# Fitting a nanobody to a TlpA family reductase

How can a binder cover exposed hydrophobic side chains without stranding the charges beside them? That was the problem posed by this site on a TlpA family protein disulfide reductase from Bacteroidota, where leucines and prolines lay among acidic, basic and polar residues. All structures were modeled, so read every effect on binding as a prediction rather than a measurement.

Target sequence: MRKLLLLLLFLLPLHSFSQEKEMYAESILNKKAPVLVVEKWISDIPDTKGKFVLIDFWATWCTTYNLVIPQLNQFKTEFENDLIIIGISDESKRKVDKLIEPKIEYYSAIDSRRKSNKLLKLKALPHCIIIDPYGIVRWEGDPLLKGFELTSDVIKDIIKKYKNPKN

Starting nanobody: EVQLVESGGGLVQPGGSLTLSCAASGFTVSDYIMAWYRQAPGKKRELVAGIVTSGFTYYMDSVKGRFTISRDNAKNSVYLQMNSLRAEDTAVYYCAAEKRTRSSSKIYWGQGTLVTVSS

In silico complex, binder last:
Amino acid sequence: MRKLLLLLLFLLPLHSFSQEKEMYAESILNKKAPVLVVEKWISDIPDTKGKFVLIDFWATWCTTYNLVIPQLNQFKTEFENDLIIIGISDESKRKVDKLIEPKIEYYSAIDSRRKSNKLLKLKALPHCIIIDPYGIVRWEGDPLLKGFELTSDVIKDIIKKYKNPKN
Amino acid sequence: EVQLVESGGGLVQPGGSLTLSCAASGFTVSDYIMAWYRQAPGKKRELVAGIVTSGFTYYMDSVKGRFTISRDNAKNSVYLQMNSLRAEDTAVYYCAAEKRTRSSSKIYWGQGTLVTVSS
């Protein structure tokens, strides 16, 4: 009696089923960040040289700002030596200024003509990217997305890996 | 069916403490953004505290250091520990669960529990 050995070939791509990440923007992960121009700064203009940069695309009509802003305020404090945080809203300065609570404690800018949103092809908010000191995007997406949340541990790992890559 | 049932409200003197509980059914609390809102007479409903799926917590400025949100996944419940209560904390407190969608979110609300801080 001959035993038939059936080789099961998994033809499924390993496009990481854990990476069934819902995306509402064109992916630029591990690519050079485009030059993002803002129309107006609400805060001082940050000096980003040698720092990681977290950019948060937000708006007052997207009520998740109640959760994202406090989380980014904590990251600003926790990573103050390595990370610059910039919130970019596609609304007028007047509309953004009406937001009293939560208070944005990081850098804040206006892009009312949506130039940055269009460049990234943003279709939904919130959306964050993290750019390493060499201009490469190392994180992107909705910071609140279940299974893909932006957390302190995620930021720690990114900083550890990309701050001094020649070590 | 998603359900949220608040309990623990009542009358308390200024400086006192209360624990609010929110029992959830029809979903797992760790998969949702869970929050406590409150509404005082004549005021709009406001976010008091929240806990995101990652476990990050948020508090409005006026309650920081006095209130603590927590999540118990085994009991599928969320709590609000309220200490050093003040008259301005008097409100109906609502448990809320939010799941993000493409360009909006759906918020599920409990029935509310009344907290009265009065001497």
């Amino acid at each position: 009696m001959r035993k038939l050995l059936l080789l099961l070939l998994f033809l499924l791509p390993l496009h990481s089923f854990s990476q069934e990440k819902e995306m509402y923007a064109e992916s630029i992960l591990n690519k050079k960040a485009p030059v993002l121009v803002v129309e107006k700064w609400i805060s001082d203009i940050p000096d980003t040289k040698g720092k990681f940069v977290l950019i948060d695309f937000w708006a007052t009509w997207c009520t998740t700002y109640n959760l994202v802003i406090p989380q980014l305020n904590q990251f600003k404090t926790e990573f103050e030596n390595d990370l610059i945080i910039i919130g970019i809203s596609d609304e007028s300065k007047r509309k953004v200024d009406k937001l009293i609570e939560p208070k944005i404690e990081y850098y804040s800018a206006i892009d009312s003509r949506r130039k940055s949103n269009k460049l990234l092809k943003l279709k939904a908010l919130p959306h964050c990217i993290i750019i390493d000191p060499y201009g490469i995007v190392r994180w992107e997406g909705d910071p609140l997305l279940k299974g893909f949340e932006l957390t302190s541990d995620v930021i720690k790992d990114i900083i550890k890996k990309y701050k001094n890559p020649k070590n | 069916e998603v359900q949220l049932v608040e309990s623990g409200g009542g009358l308390v003197q200024p400086g006192g403490s209360l624990t609010l509980s929110c029992a959830a059914s029809g979903f797992t609390v760790s998969d949702y953004i869970m929050a406590w809102y409150r509404q005082a007479p004549g005021k709009k409903r406001e976010l008091v505290a929240g806990i995101v799926t990652s476990g990050f917590t948020y508090y409005m400025d006026s309650v920081k250091g006095r209130f603590t949100i927590s999540r118990d996944n085994a009991k599928n419940s969320v709590y609000l520990q309220m200490n050093s209560l003040r008259a301005e904390d008097t409100a109906v407190y609502y448990c809320a669960a939010e799941k993000r969608t493409r360009s909006s979110s759906k918020i599920y609300w409990g029935q509310g529990t009344l907290v009265t801080v009065s001497s």

Numbering runs sequentially along each chain, without an antibody scheme. All substitutions were in the nanobody, and each variant was compared with its parent, the best design up to that point.

## 1. Ser30→Gly + Asp31→Ile

In CDR1, Ser30 grazed target Lys146, while Asp31 formed a salt bridge with it. The pair was predicted to weaken binding, and no reliable pose emerged. Losing the charge partner was a plausible cause, although glycine may also have loosened the loop.

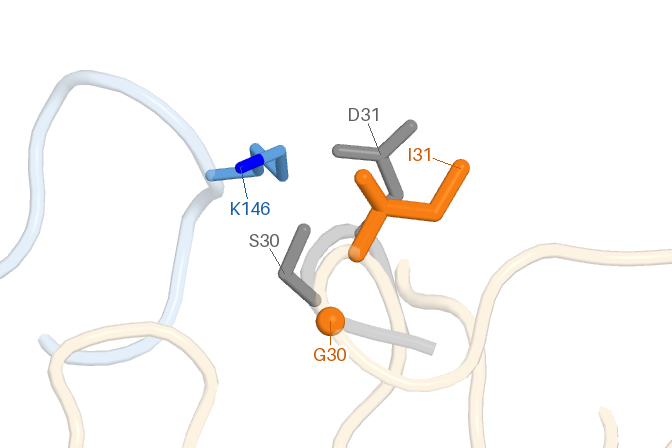
Ser30→Gly + Asp31→Ile near target Lys146, with old side chains gray, new ones orange and target residues blue. Throughout, dashed lines are the polar contacts of just the one model drawn; some don't hold up in repeat predictions, and the text doesn't count them.

## 2. Gly50→Val + Val52→Trp

In CDR2, Gly50 lightly touched target Leu67, and Val52 rested against target Leu67 and Leu144. Enlarging both was predicted to weaken binding. The complex could not be placed with confidence, perhaps because the added bulk crowded the leucines.

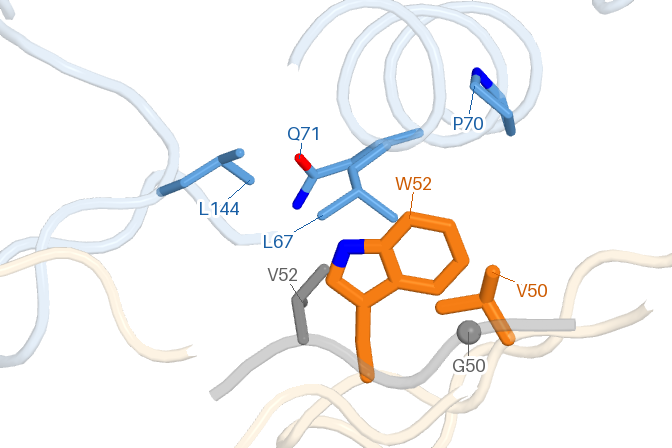
Gly50→Val + Val52→Trp beside target Leu67 and Leu144.

## 3. Arg100→Leu

Arg100 in CDR3 lay against target Thr64 and hydrogen-bonded to the backbone of target Leu125. Leucine was predicted to weaken binding. The pose was uncertain, but a hydrocarbon side chain cannot donate that hydrogen bond, which probably mattered.

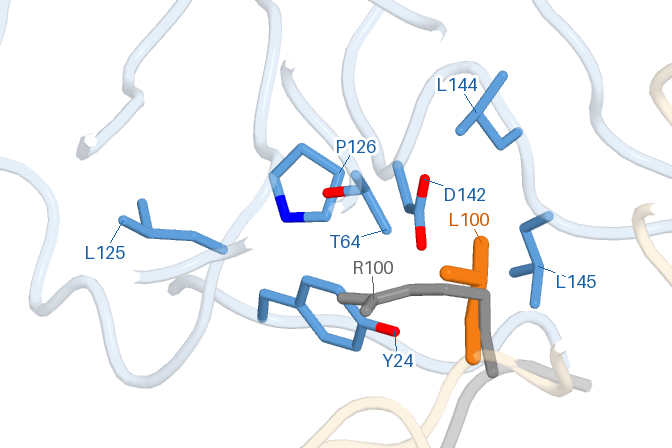
Arg100→Leu near target Thr64, Leu125 and Asp142.

## 4. Phe56→Tyr

The ring of CDR2 Phe56 covered Pro70, Gln71 and Gln74 on a target helix. Adding a hydroxyl was predicted to weaken binding. No dependable pose resulted; the hydroxyl may have lacked room or a hydrogen-bond partner.

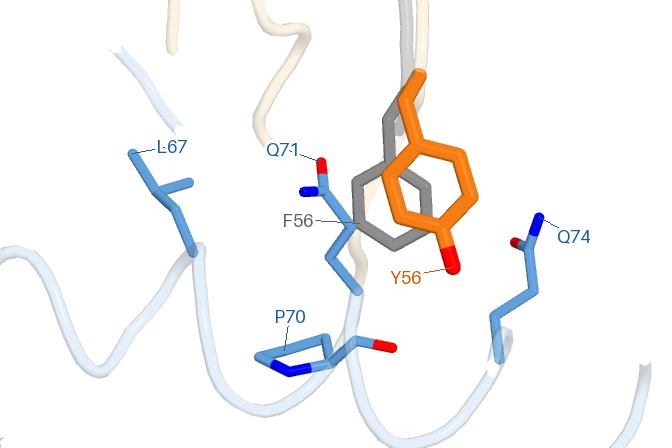
Phe56→Tyr overlaid on the parent's pose, with target Pro70, Gln71 and Gln74.

## 5. Ile33→Trp

Ile33 in CDR1 sat against target Leu67 and Leu144. Tryptophan here was predicted to weaken binding and left the docking unresolved. Its broad indole was probably too large for the space.

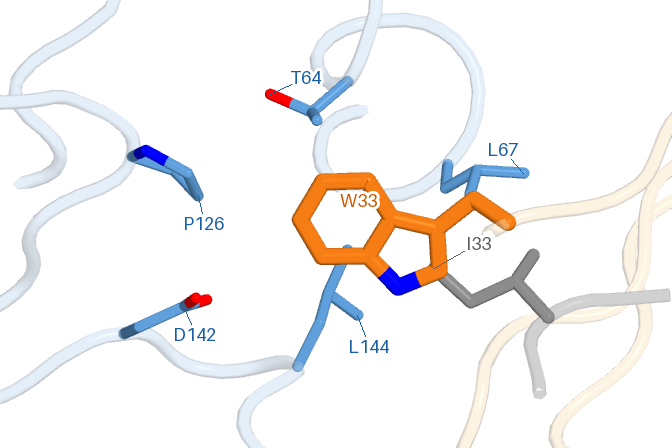
Ile33→Trp beside target Leu67 and Leu144.

## 6. Thr57→Ile

Thr57 in CDR2 had no lasting contact with the target. The substitution was predicted to strengthen binding, and this variant became the parent. Ile57 made no lasting contact either, but neighboring Tyr58 gained packing against target Leu67, while Phe56 lost target Gln74. The benefit may have come indirectly, through adjustment of CDR2.

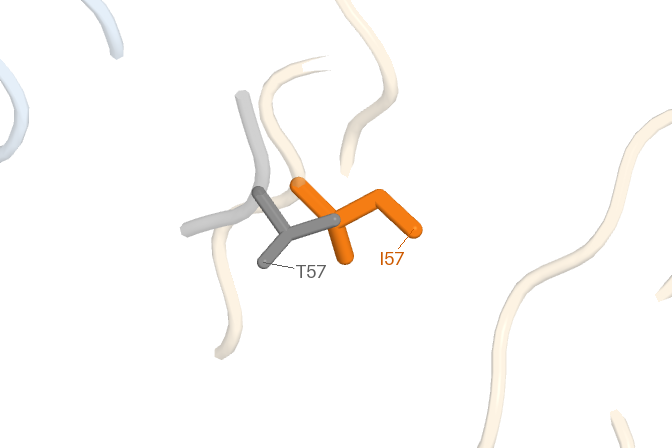
Thr57→Ile, with no target residue close enough to draw.

## 7. Arg100→Gly

In the new parent, Arg100 touched target Thr64 and Leu144, hydrogen-bonded to the target's Leu125 backbone and formed a salt bridge with target Asp142. Glycine was predicted to weaken binding greatly, with no credible pose. Deleting the side chain likely removed an anchor combining charge, hydrogen bonding and packing.

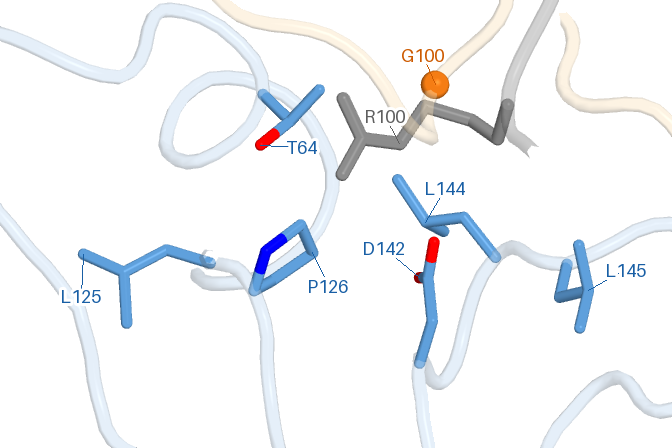
Arg100→Gly near target Leu125, Asp142 and Leu144.

## 8. Arg102→Val

Arg102 in CDR3 leaned on target Tyr24. Valine was predicted to leave binding about unchanged, so the parent stayed. Val102 touched target Tyr24 and Glu22, making a backbone hydrogen bond to the latter. Elsewhere, Phe56 regained target Gln74, and framework Asp61 packed against target Glu101. These added contacts brought no evident advantage.

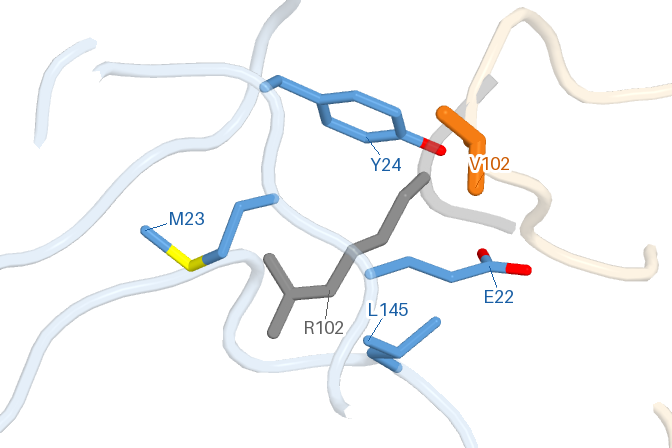
Arg102→Val beside target Glu22 and Tyr24.

## 9. Thr53→Ser + Ile107→Val

CDR2 Thr53 pressed against target Lys146 and hydrogen-bonded to target Glu149; CDR3 Ile107 only brushed target Thr63. Trimming both was predicted to weaken binding sharply. The pose was unreliable. Serine keeps a hydroxyl, so threonine's methyl may have supplied packing or orientation, though Val107 could have shared responsibility.

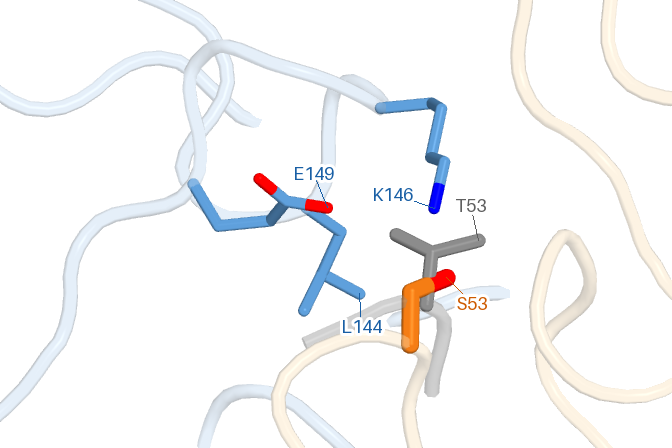
Thr53→Ser near target Lys146 and Glu149.

## 10. Arg100→Tyr + Ser103→Pro

Arg100 engaged the target's Asp142 and Leu125 backbone, while Ser103, also in CDR3, skimmed target Tyr24. Together the substitutions were predicted to weaken binding severely, and no trustworthy pose remained. Tyrosine lacks the positive charge and proline restricts the backbone, so either could have contributed.

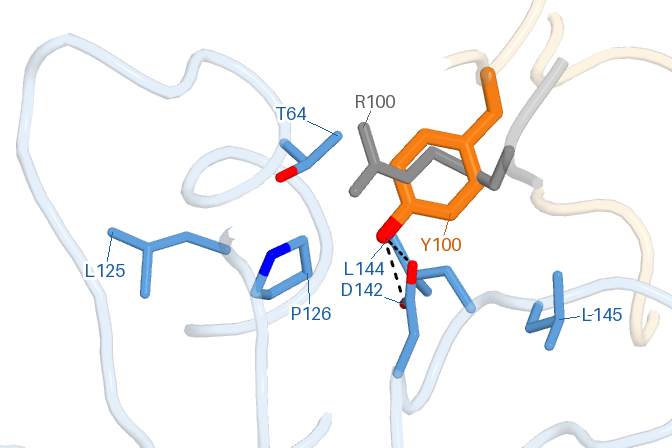
Arg100→Tyr near target Leu125 and Asp142.

## 11. Asp31→Thr + Ser54→Leu

Asp31 paired with target Lys146, and CDR2 Ser54 lay against target Glu149. This combination was predicted to weaken binding greatly. Its geometry was uncertain, but both target charges probably lost favorable polar neighbors.

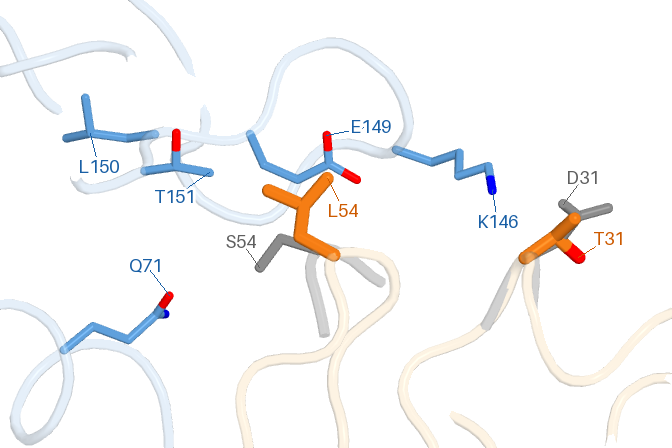
Asp31→Thr + Ser54→Leu overlaid on the parent's pose, with target Lys146 and Glu149.

## 12. Tyr58→Leu + Arg100→Met

CDR2 Tyr58 covered target Leu67 and Pro70, while Arg100 bridged to target Asp142. Replacing both was predicted to weaken binding substantially, leaving no convincing pose. Methionine offers length without arginine's charge or hydrogen-bond donors, a likely explanation, although the effect of Leu58 was not isolated.

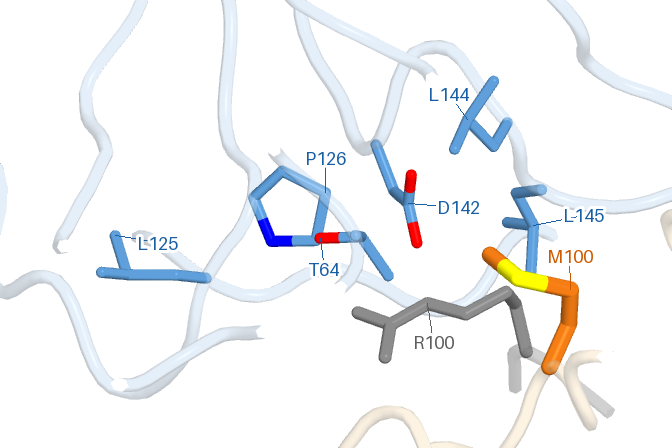
Arg100→Met near target Leu125, Asp142 and Leu144.

## 13. Asp31→Tyr + Phe56→Ser

Asp31 held target Lys146, and Phe56 rested on target Pro70 and Gln71. These substitutions were predicted to weaken binding sharply. Docking was inconclusive; the lost salt bridge, the lost ring against the helix, or both could have been responsible.

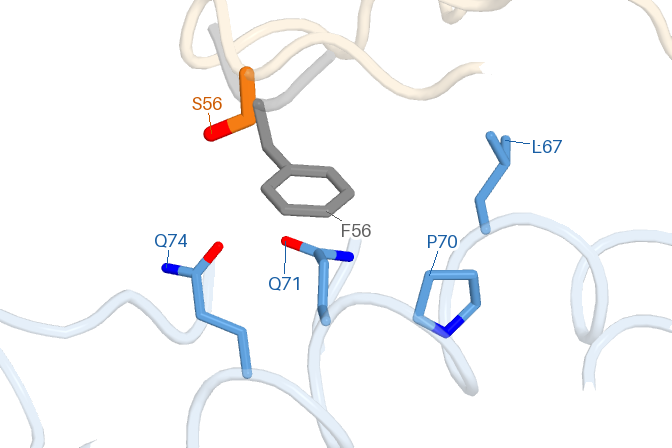
Phe56→Ser overlaid on the parent's pose, with target Pro70 and Gln71.

## 14. Tyr32→Ala + Val52→Thr

CDR1 Tyr32 made no persistent target contact, whereas Val52 touched target Leu67 and Leu144. The pair was predicted to strengthen binding greatly, and both substitutions were carried forward.

Ala32 likewise lacked a persistent contact. Thr52 kept target Leu67 but lost Leu144, and binder Asp61 gained packing against target Glu101. These contacts did not explain so large a gain. Threonine preserves valine's branched shape, and removing the tyrosine ring might have let the loops settle differently, but neither substitution was tested alone.

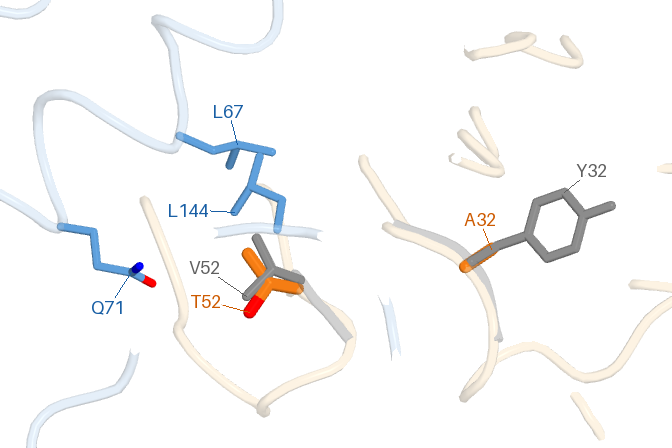
Tyr32→Ala + Val52→Thr with target Leu67, Gln71 and Leu144.

## 15. Ser105→Pro

Ser105 in CDR3 had no stable contact with the target. Proline was predicted to weaken binding severely. It made no stable contact either, so the interface offered no explanation. Its ring may have disfavored the loop's bound conformation.

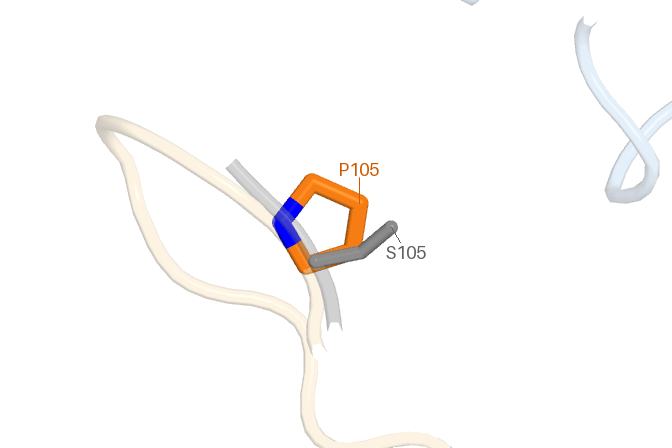
Ser105→Pro, with no target residue within drawing range.

## 16. Ser30→Gly + Tyr58→Val

Ser30 grazed target Lys146, and Tyr58 lay over target Leu67 and Pro70. Shrinking both was predicted to strengthen binding, making this variant the parent. Gly30 and Val58 kept the same partners, leaving the cause unclear. Compact valine may have suited the nonpolar patch, or glycine may have relaxed CDR1. Glycine's presence here also suggested, without proving, that Asp31→Ile had been the liability in variant 1.

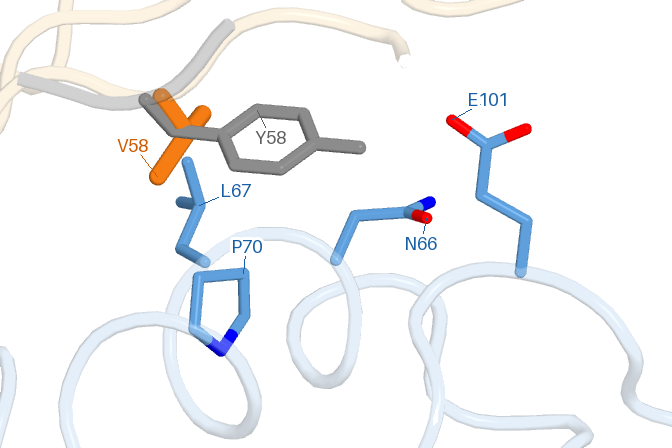
Tyr58→Val beside target Leu67 and Pro70.

## 17. Phe56→Arg + Glu98→Asp

Phe56 spanned target Pro70, Gln71 and Gln74, while CDR3 Glu98 just reached target Thr64. The substitutions were predicted to weaken binding greatly and were not kept.

The pose shifted. Arg56 formed a salt bridge with target Glu149, hydrogen-bonded to the target's Leu67 backbone and touched its Gln71; Asp98 still only brushed target Thr64. Binder Ser54 traded packing for a hydrogen bond to target Glu149, Met60 reached target Glu101, and Arg100 lost target Leu144. The new polar bonds probably failed to repay the lost packing and the cost of shedding water.

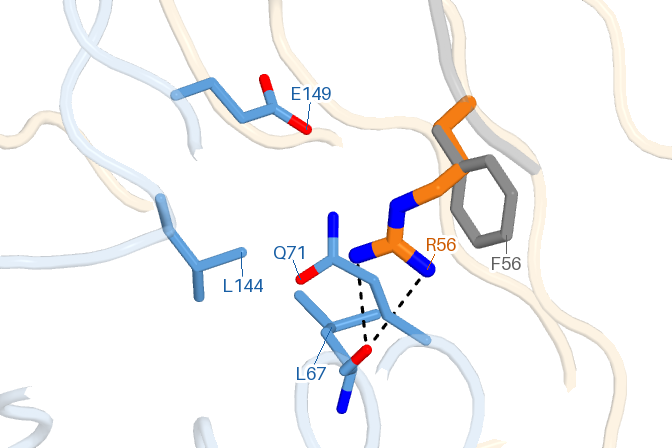
Phe56→Arg with the parent overlaid on the new pose, near target Leu67, Gln71 and Glu149.

## What the target asked of a binder

The best design carried Ser30→Gly + Tyr32→Ala + Val52→Thr + Thr57→Ile + Tyr58→Val. Together these were predicted to strengthen binding greatly over the start, with a confidently modeled interface.

Final nanobody: EVQLVESGGGLVQPGGSLTLSCAASGFTVGDAIMAWYRQAPGKKRELVAGITTSGFIVYMDSVKGRFTISRDNAKNSVYLQMNSLRAEDTAVYYCAAEKRTRSSSKIYWGQGTLVTVSS

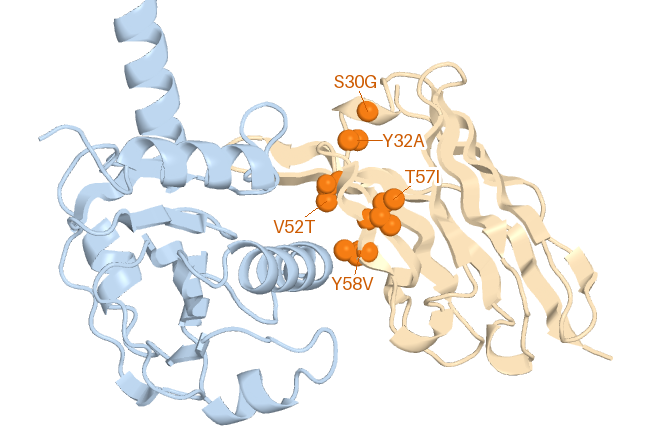
The final complex, with the target pale blue, the binder pale orange and side chains that differ from the start as orange spheres.

The predictions favored modestly sized, branched side chains over the hydrophobic patch: binder Ile33, Thr52 and Val58 all met target Leu67, with Ile33 also covering target Leu144. Along the target helix, they favored the plain aromatic ring of Phe56.

Around that patch, they favored matched polar partners: positive Arg100 for the target's Asp142 and Leu125 backbone, negative Asp31 for target Lys146, and small, hydroxyl-bearing Thr53 and Ser54 beside target Glu149. The case for Arg100 was the clearest of these, since the others changed only in pairs. Framework Leu47 and Asp61 extended the interface to target Asn66 and Glu101.

The predictions disfavored tryptophan against the leucines, neutral replacements for the salt-bridging residues, and proline at the CDR3 positions tried. They also cautioned against judging by contacts alone, since predicted binding could improve with unchanged partners and decline despite a new salt bridge.